Substitutions at the interface between a nanobody and the transcriptional regulator AlpA

The starting design was a nanobody modelled against AlpA, a DNA-binding transcriptional regulator from Micromonosporaceae, with all three CDR loops touching the target. Residues are numbered sequentially along each chain, not by an antibody scheme.

Target sequence: MAELPPPDELVGAQEIGKLLGTAKGRTKQLMASRTFPEPYVRLAGGGVWLKSEVMAWAAKHRRPRPGSDEDDQA

Starting nanobody: QVKLQESGGGLVQPGESLTLSCAVSVRLANVLWIGWYRQAPGKQREMVASILLDDRTRYLDSVKGRFTVSRDNTKNTVKLQMNSLKPEDTAIYYCNAYILSGGSINEYWGQGTQVTVSS

Structure prediction before any mutation:
Amino acid sequence: MAELPPPDELVGAQEIGKLLGTAKGRTKQLMASRTFPEPYVRLAGGGVWLKSEVMAWAAKHRRPRPGSDEDDQA
Amino acid sequence: QVKLQESGGGLVQPGESLTLSCAVSVRLANVLWIGWYRQAPGKQREMVASILLDDRTRYLDSVKGRFTVSRDNTKNTVKLQMNSLKPEDTAIYYCNAYILSGGSINEYWGQGTQVTVSS
């Protein structure tokens, strides 16, 4: 079994909103994306994710890129 | 305001037993991980036993077979049963937990409880 992640590696939905810079509703939409990482674990109060996985996902899917897809930069 | 409060420490003779309790002020169903650390004078704090949400447990090698960690979600307590105590088990024992609260994961520590095993 994997080791328990370091304390600062564990994030809930509110922390994810802060990491992505999005309000609660937008955060929920982004987290519902088919590509969003699966939770490390689900607790009664919600899911818990690994910060590194959320940040890697955000780097790939969230930040604007020069010449990004036509929908955003046409 | 999440609080962890340890109890059950004391002075015992070698071979005796103690039960430590950690009272958690929120539902354990929101506790990702909870465990016991200890620190003897002049030594670094070390993990002694832990229990995950799915009840898997881990132990420091030197306490395996003597110590048992368990939790009671209905009483919001985690216990450390310490059997066959030895002088090297003398330390301050701390409860430590990672708890989901308001969509955030935070780390909490108790104040500590002294366990002294005399010879």

In CDR1, L32 lay against target L10, V41 and L43, W33 met target L4, and A29 and N30 hydrogen-bonded to the target backbone at A44 and G45. CDR2 reached target L43 through L53, and the target's N-terminus through R56 and R58. In CDR3, Y98, L100 and I105 covered mostly nonpolar surface, while G103 made backbone hydrogen bonds with target A13 and Q14.

Every structure and binding outcome here is a computer prediction, not a measurement. Each mutant was built on the best design up to that point, the working design, and compared with it. All substitutions are in the nanobody.

The first mutant was G102Y, at a CDR3 glycine that only grazed target Q14. Predicted affinity was essentially unchanged, and the starting design was kept. The tyrosine also just brushed Q14, so its ring apparently found little to bury.

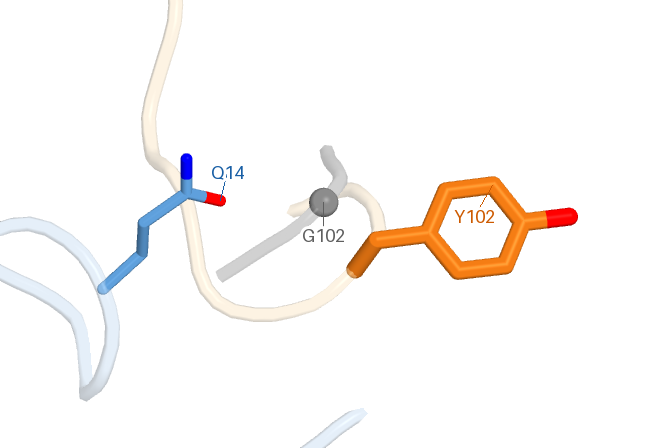
G102Y near target Q14, with the old side chain in gray, the new one in orange and target residues in blue. Each close-up shows one of several predicted models, with close polar atoms joined by dashes; a bond that most other predictions lack is treated as absent in the text.

L100F/G102D/G103D changed the leucine lying on target L43, G45 and G46, the glycine beside Q14, and the glycine bonded to the backbone of A13 and Q14. This mutant was predicted to bind more tightly and became the working design. F100 extended the leucine's contacts to target V48, D102 gained a backbone hydrogen bond to Q14, and D103 kept the glycine's bonds while leaning against A13. Nearby, S104 picked up Q14, although N30 and L53 lost their contacts. Better coverage of the nonpolar patch is a plausible cause, but this comparison could not divide the credit.

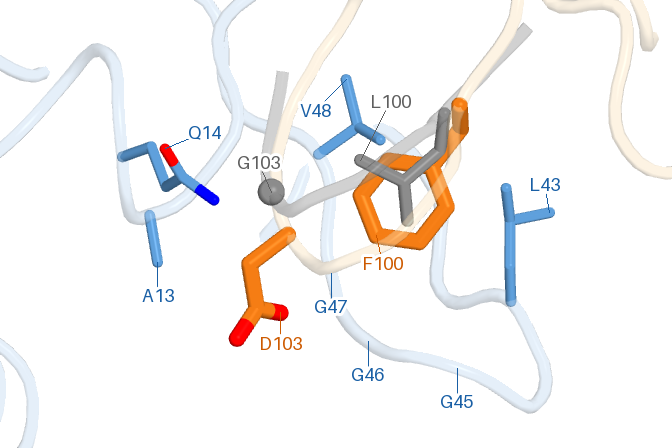
L100F and G103D with target A13, Q14, L43, G45 to G47 and V48.

L32V shortened a CDR1 leucine that by then touched target L10 and V48. The predicted effect was positive, and V32 was carried forward. The valine kept only L10, but in CDR2, L52 gained target Y40 and L53 regained L43. A smaller side chain may have let the neighboring loop settle closer.

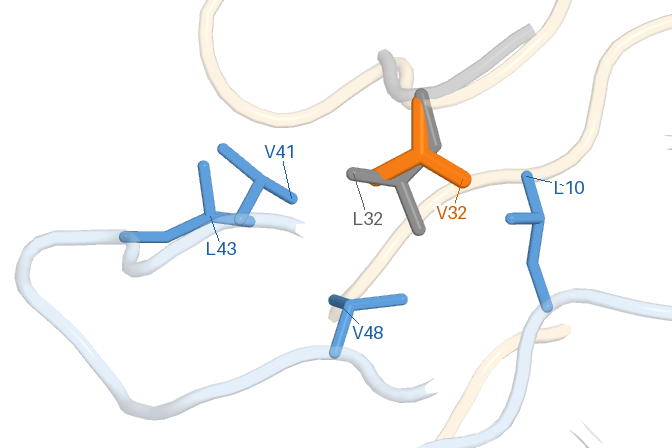
L32V with target L10, V41, L43 and V48.

In L52I/R56Y/D102E, the original leucine contacted target L4, P5 and Y40, the arginine rested on L4 and hydrogen-bonded to Y40, and the aspartate had its backbone bond to Q14. By the model, this mutant was far less likely to bind, and it was dropped. It could not be placed reliably on the target, so there were no contacts to show which substitution was responsible.

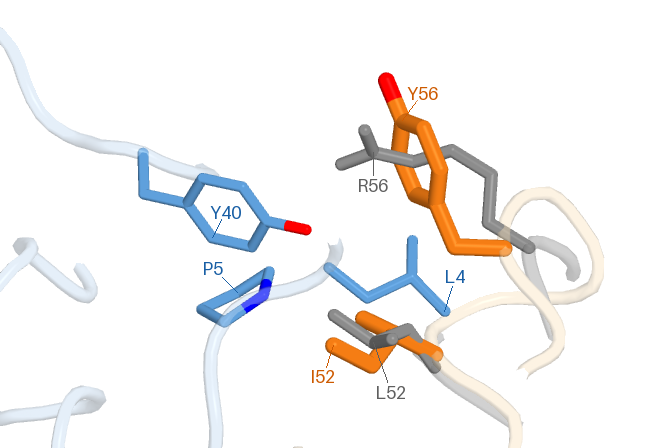
L52I and R56Y laid onto the earlier design's pose, beside target L4, P5 and Y40.

L52V/D54S/R56E altered the same leucine and arginine, plus an aspartate at the fringe of target Y40. The predicted effect was neutral, leaving the working design in place. V52 and E56 held only L4, S54 stayed marginal, and nanobody R58 formed a salt bridge with target E3. Either the lost contacts mattered little or the salt bridge made up for them.

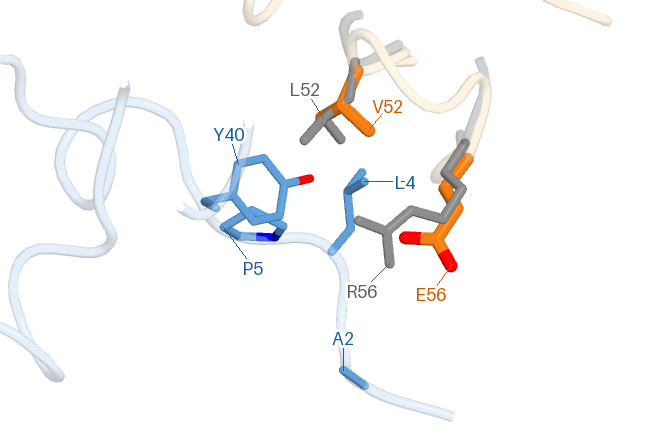
L52V and R56E with target A2, L4, P5 and Y40.

W33R replaced a CDR1 tryptophan that sat against target P7. Predicted affinity was much lower, so W33 stayed. The arginine touched target L4 and hydrogen-bonded to the backbone of P5, but no longer met P7. Aromatic rings stack well on proline, and a flexible, charged chain was probably a poor substitute.

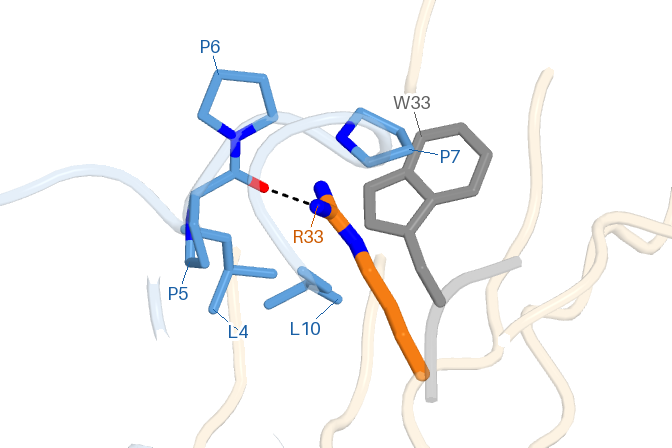
W33R with target L4, P5, P6, P7 and L10.

I105Q changed the CDR3 isoleucine nestled among target L10, V11 and V48, which also made a backbone hydrogen bond to E15. The substitution was expected to hurt badly and was discarded. The model found no dependable binding arrangement, perhaps because burying a polar amide among aliphatic side chains costs it its hydrogen bonds to water.

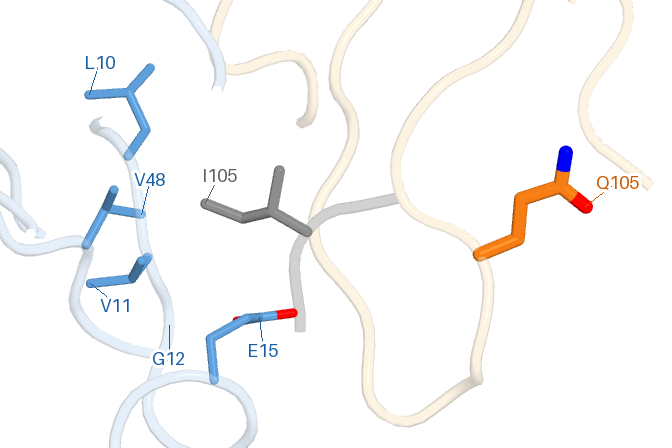
I105Q laid onto the earlier design's pose, among target L10, V11, G12, E15 and V48.

V32Y/T57I/D102N involved the valine on target L10, a threonine in faint contact with L4, and the aspartate bonded to Q14. This combination was predicted to bind far more weakly and was set aside. Again no trustworthy complex emerged. A tyrosine might crowd a site where valine had outperformed leucine, though the other two substitutions could also be to blame.

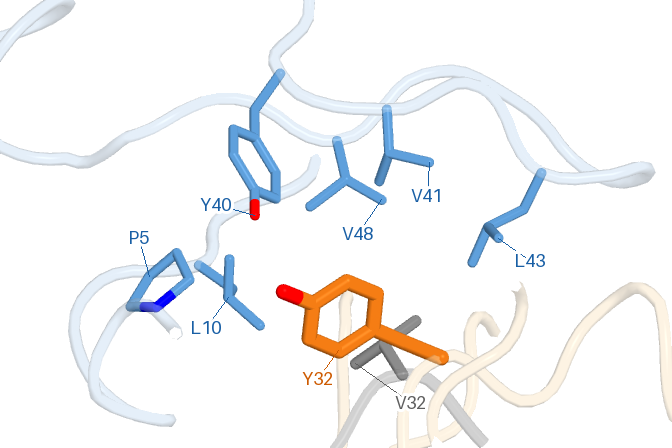
V32Y with target P5, L10, Y40, V41, L43 and V48.

L53V trimmed the CDR2 leucine that touched target L43. The model made this mutant more likely to bind, and it became the working design. V53 met both V41 and L43, while W33 gained L10, R56 lay against Y40, V32 moved from L10 to V48, and L52 lost P5. The compact, branched side chain seemed to seat both loops better on the target's strand.

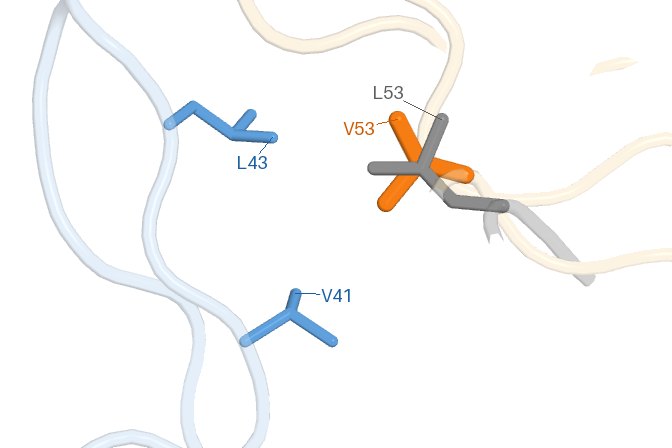
L53V with target V41 and L43.

F100L restored the original leucine in place of the phenylalanine covering target L43, G45, G46 and V48. The predicted effect was strongly negative, and F100 was retained. The leucine fell short of V48 and W33 lost L10, although N30 recovered its bond to G45. Tested alone, this reversal showed that the phenylalanine mattered in this background, probably because glycines leave a flat surface that a ring covers well.

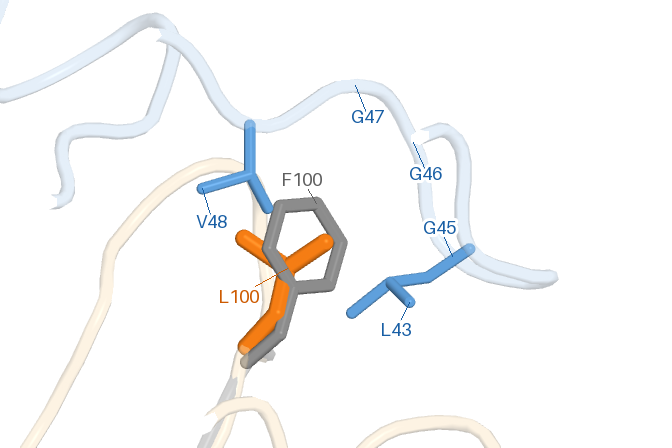
F100L with target L43, G45 to G47 and V48.

R58N/I105V changed an arginine then touching target L4, and the isoleucine among L10, V11 and V48. Predicted affinity was higher, and both substitutions were carried forward. N58 and V105 made the same contacts as their predecessors, including the backbone bond to E15. The contacts therefore did not explain the gain, and neither substitution could be credited alone.

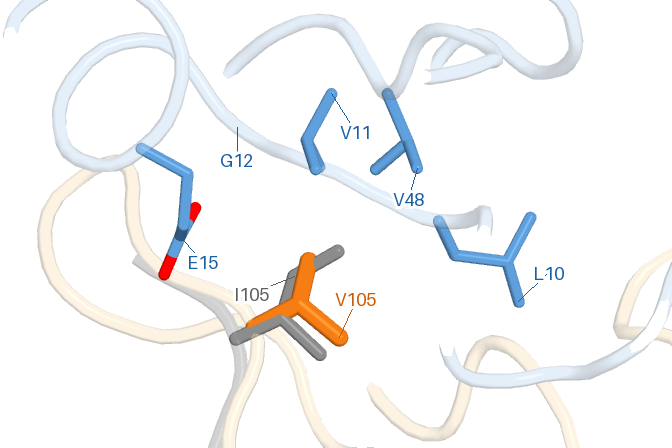
I105V with target L10, V11, G12, E15 and V48.

V53L/R56I/T57I replaced the valine on target V41 and L43, the arginine on L4 and Y40, and the threonine grazing L4. The set was expected to hurt substantially and was not kept. L53 shifted to Y40 and V41, I56 lost Y40 and its hydrogen bond, and I57 made no lasting contact. V32 also slipped back from V48 to L10, which W33 lost. Undoing the earlier gain at position 53 probably contributed.

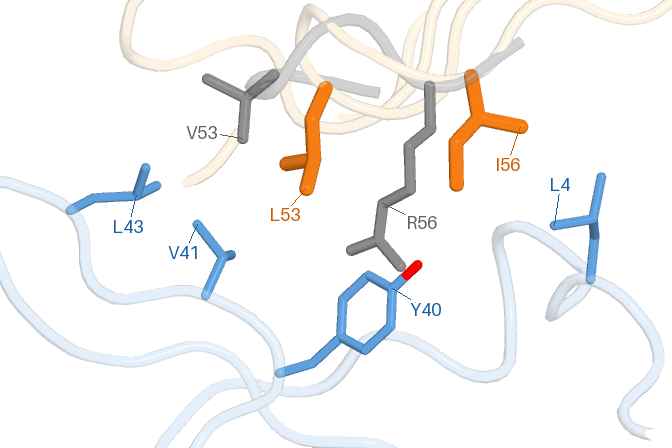
R56I and V53L with target L4, Y40, V41 and L43.

V53M changed only that valine on target V41 and L43. The mutant was much less likely to bind, by the model, so V53 remained. Methionine touched the same residues, but V32 again traded V48 for L10, and R56 no longer lay against Y40. As with leucine, a longer side chain appeared to disturb the fit of its neighbors.

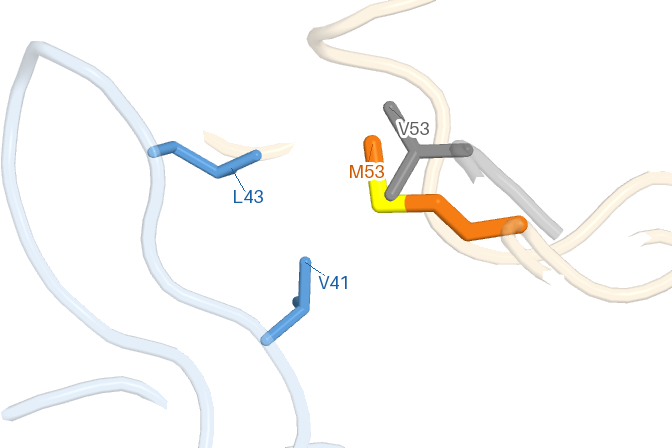
V53M with target V41 and L43.

F100Y/D103W/S104R reworked CDR3. F100 covered its patch around target L43, D103 had backbone bonds to A13 and Q14 and by now a salt bridge with K28, and S104 touched Q14 and hydrogen-bonded to E15. Predicted affinity fell sharply, and the mutant was rejected. Y100 left G45 and G46 for G12, W103 merely rested on Q14, R104 hardly reached E15, and the CDR1 contacts rearranged. Losing the polar network was a likely cause, though no substitution was isolated.

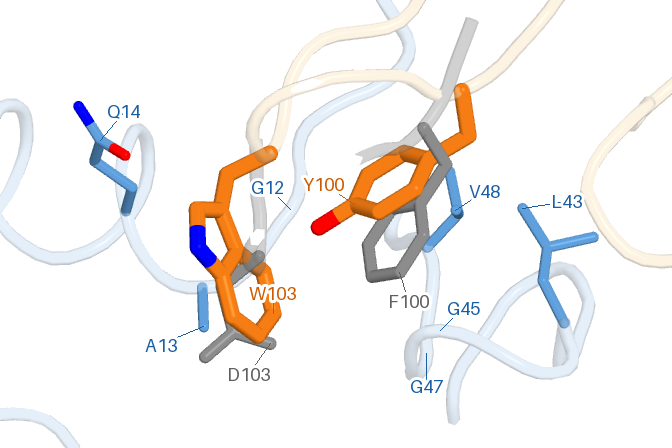
F100Y and D103W with target G12, A13, Q14, L43, G45, G47 and V48.

F100H put a histidine in place of the ring on target L43, G45, G46 and V48. It was predicted to bind more weakly and was not adopted. The histidine reached all the same residues, suggesting that a smaller, more polar ring gained less from covering them.

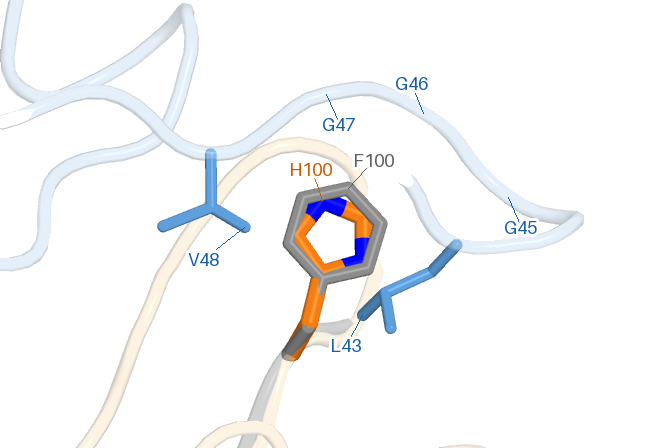
F100H with target L43, G45 to G47 and V48.

F100W enlarged the ring on that same patch. Predicted affinity was about level, and F100 stayed. Tryptophan covered L43, G45 and G46 but missed V48, so a broad hydrophobic face seemed to matter more than that particular contact.

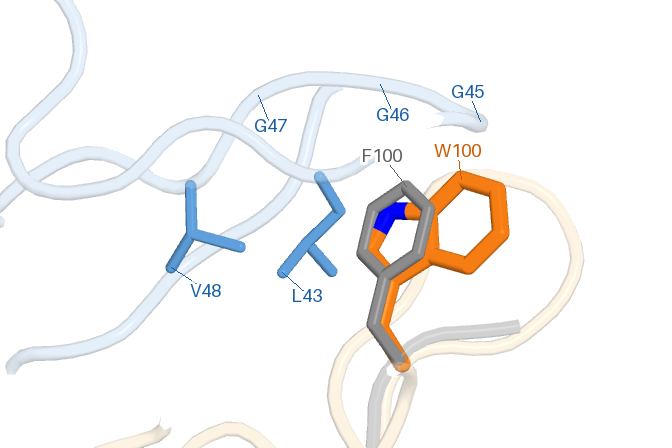
F100W with target L43, G45 to G47 and V48.

The best design overall carried L32V/L53V/R58N/L100F/G102D/G103D/I105V. It had a confidently modelled interface and was predicted to bind far more tightly than the start.

Final nanobody: QVKLQESGGGLVQPGESLTLSCAVSVRLANVVWIGWYRQAPGKQREMVASILVDDRTNYLDSVKGRFTVSRDNTKNTVKLQMNSLKPEDTAIYYCNAYIFSDDSVNEYWGQGTQVTVSS

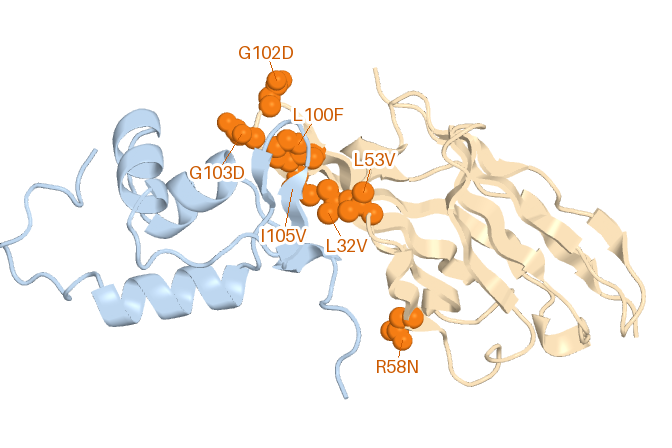
The final complex, with the target in pale blue, the nanobody in pale orange and side chains that differ from the start as orange spheres.

For this target, the predictions favored a closely fitted hydrophobic interface with a polar edge. They favored phenylalanine or tryptophan at nanobody position 100, over target L43, G45 and G46, and tryptophan at 33, against P7 and L10. Compact valines suited positions 32 and 53, facing target V48, V41 and L43, and valine or isoleucine suited 105, among L10, V11 and V48. At the edge, the best design used D103 and S104 to engage target A13, Q14, E15 and K28, though their separate worth was untested. Positions 52, 54 and 56 tolerated one combined change, but other mutants involving 52 or 56 fared badly. The predictions argued against arginine at 33, glutamine at 105, longer side chains at 32 and 53, and leucine or histidine at 100.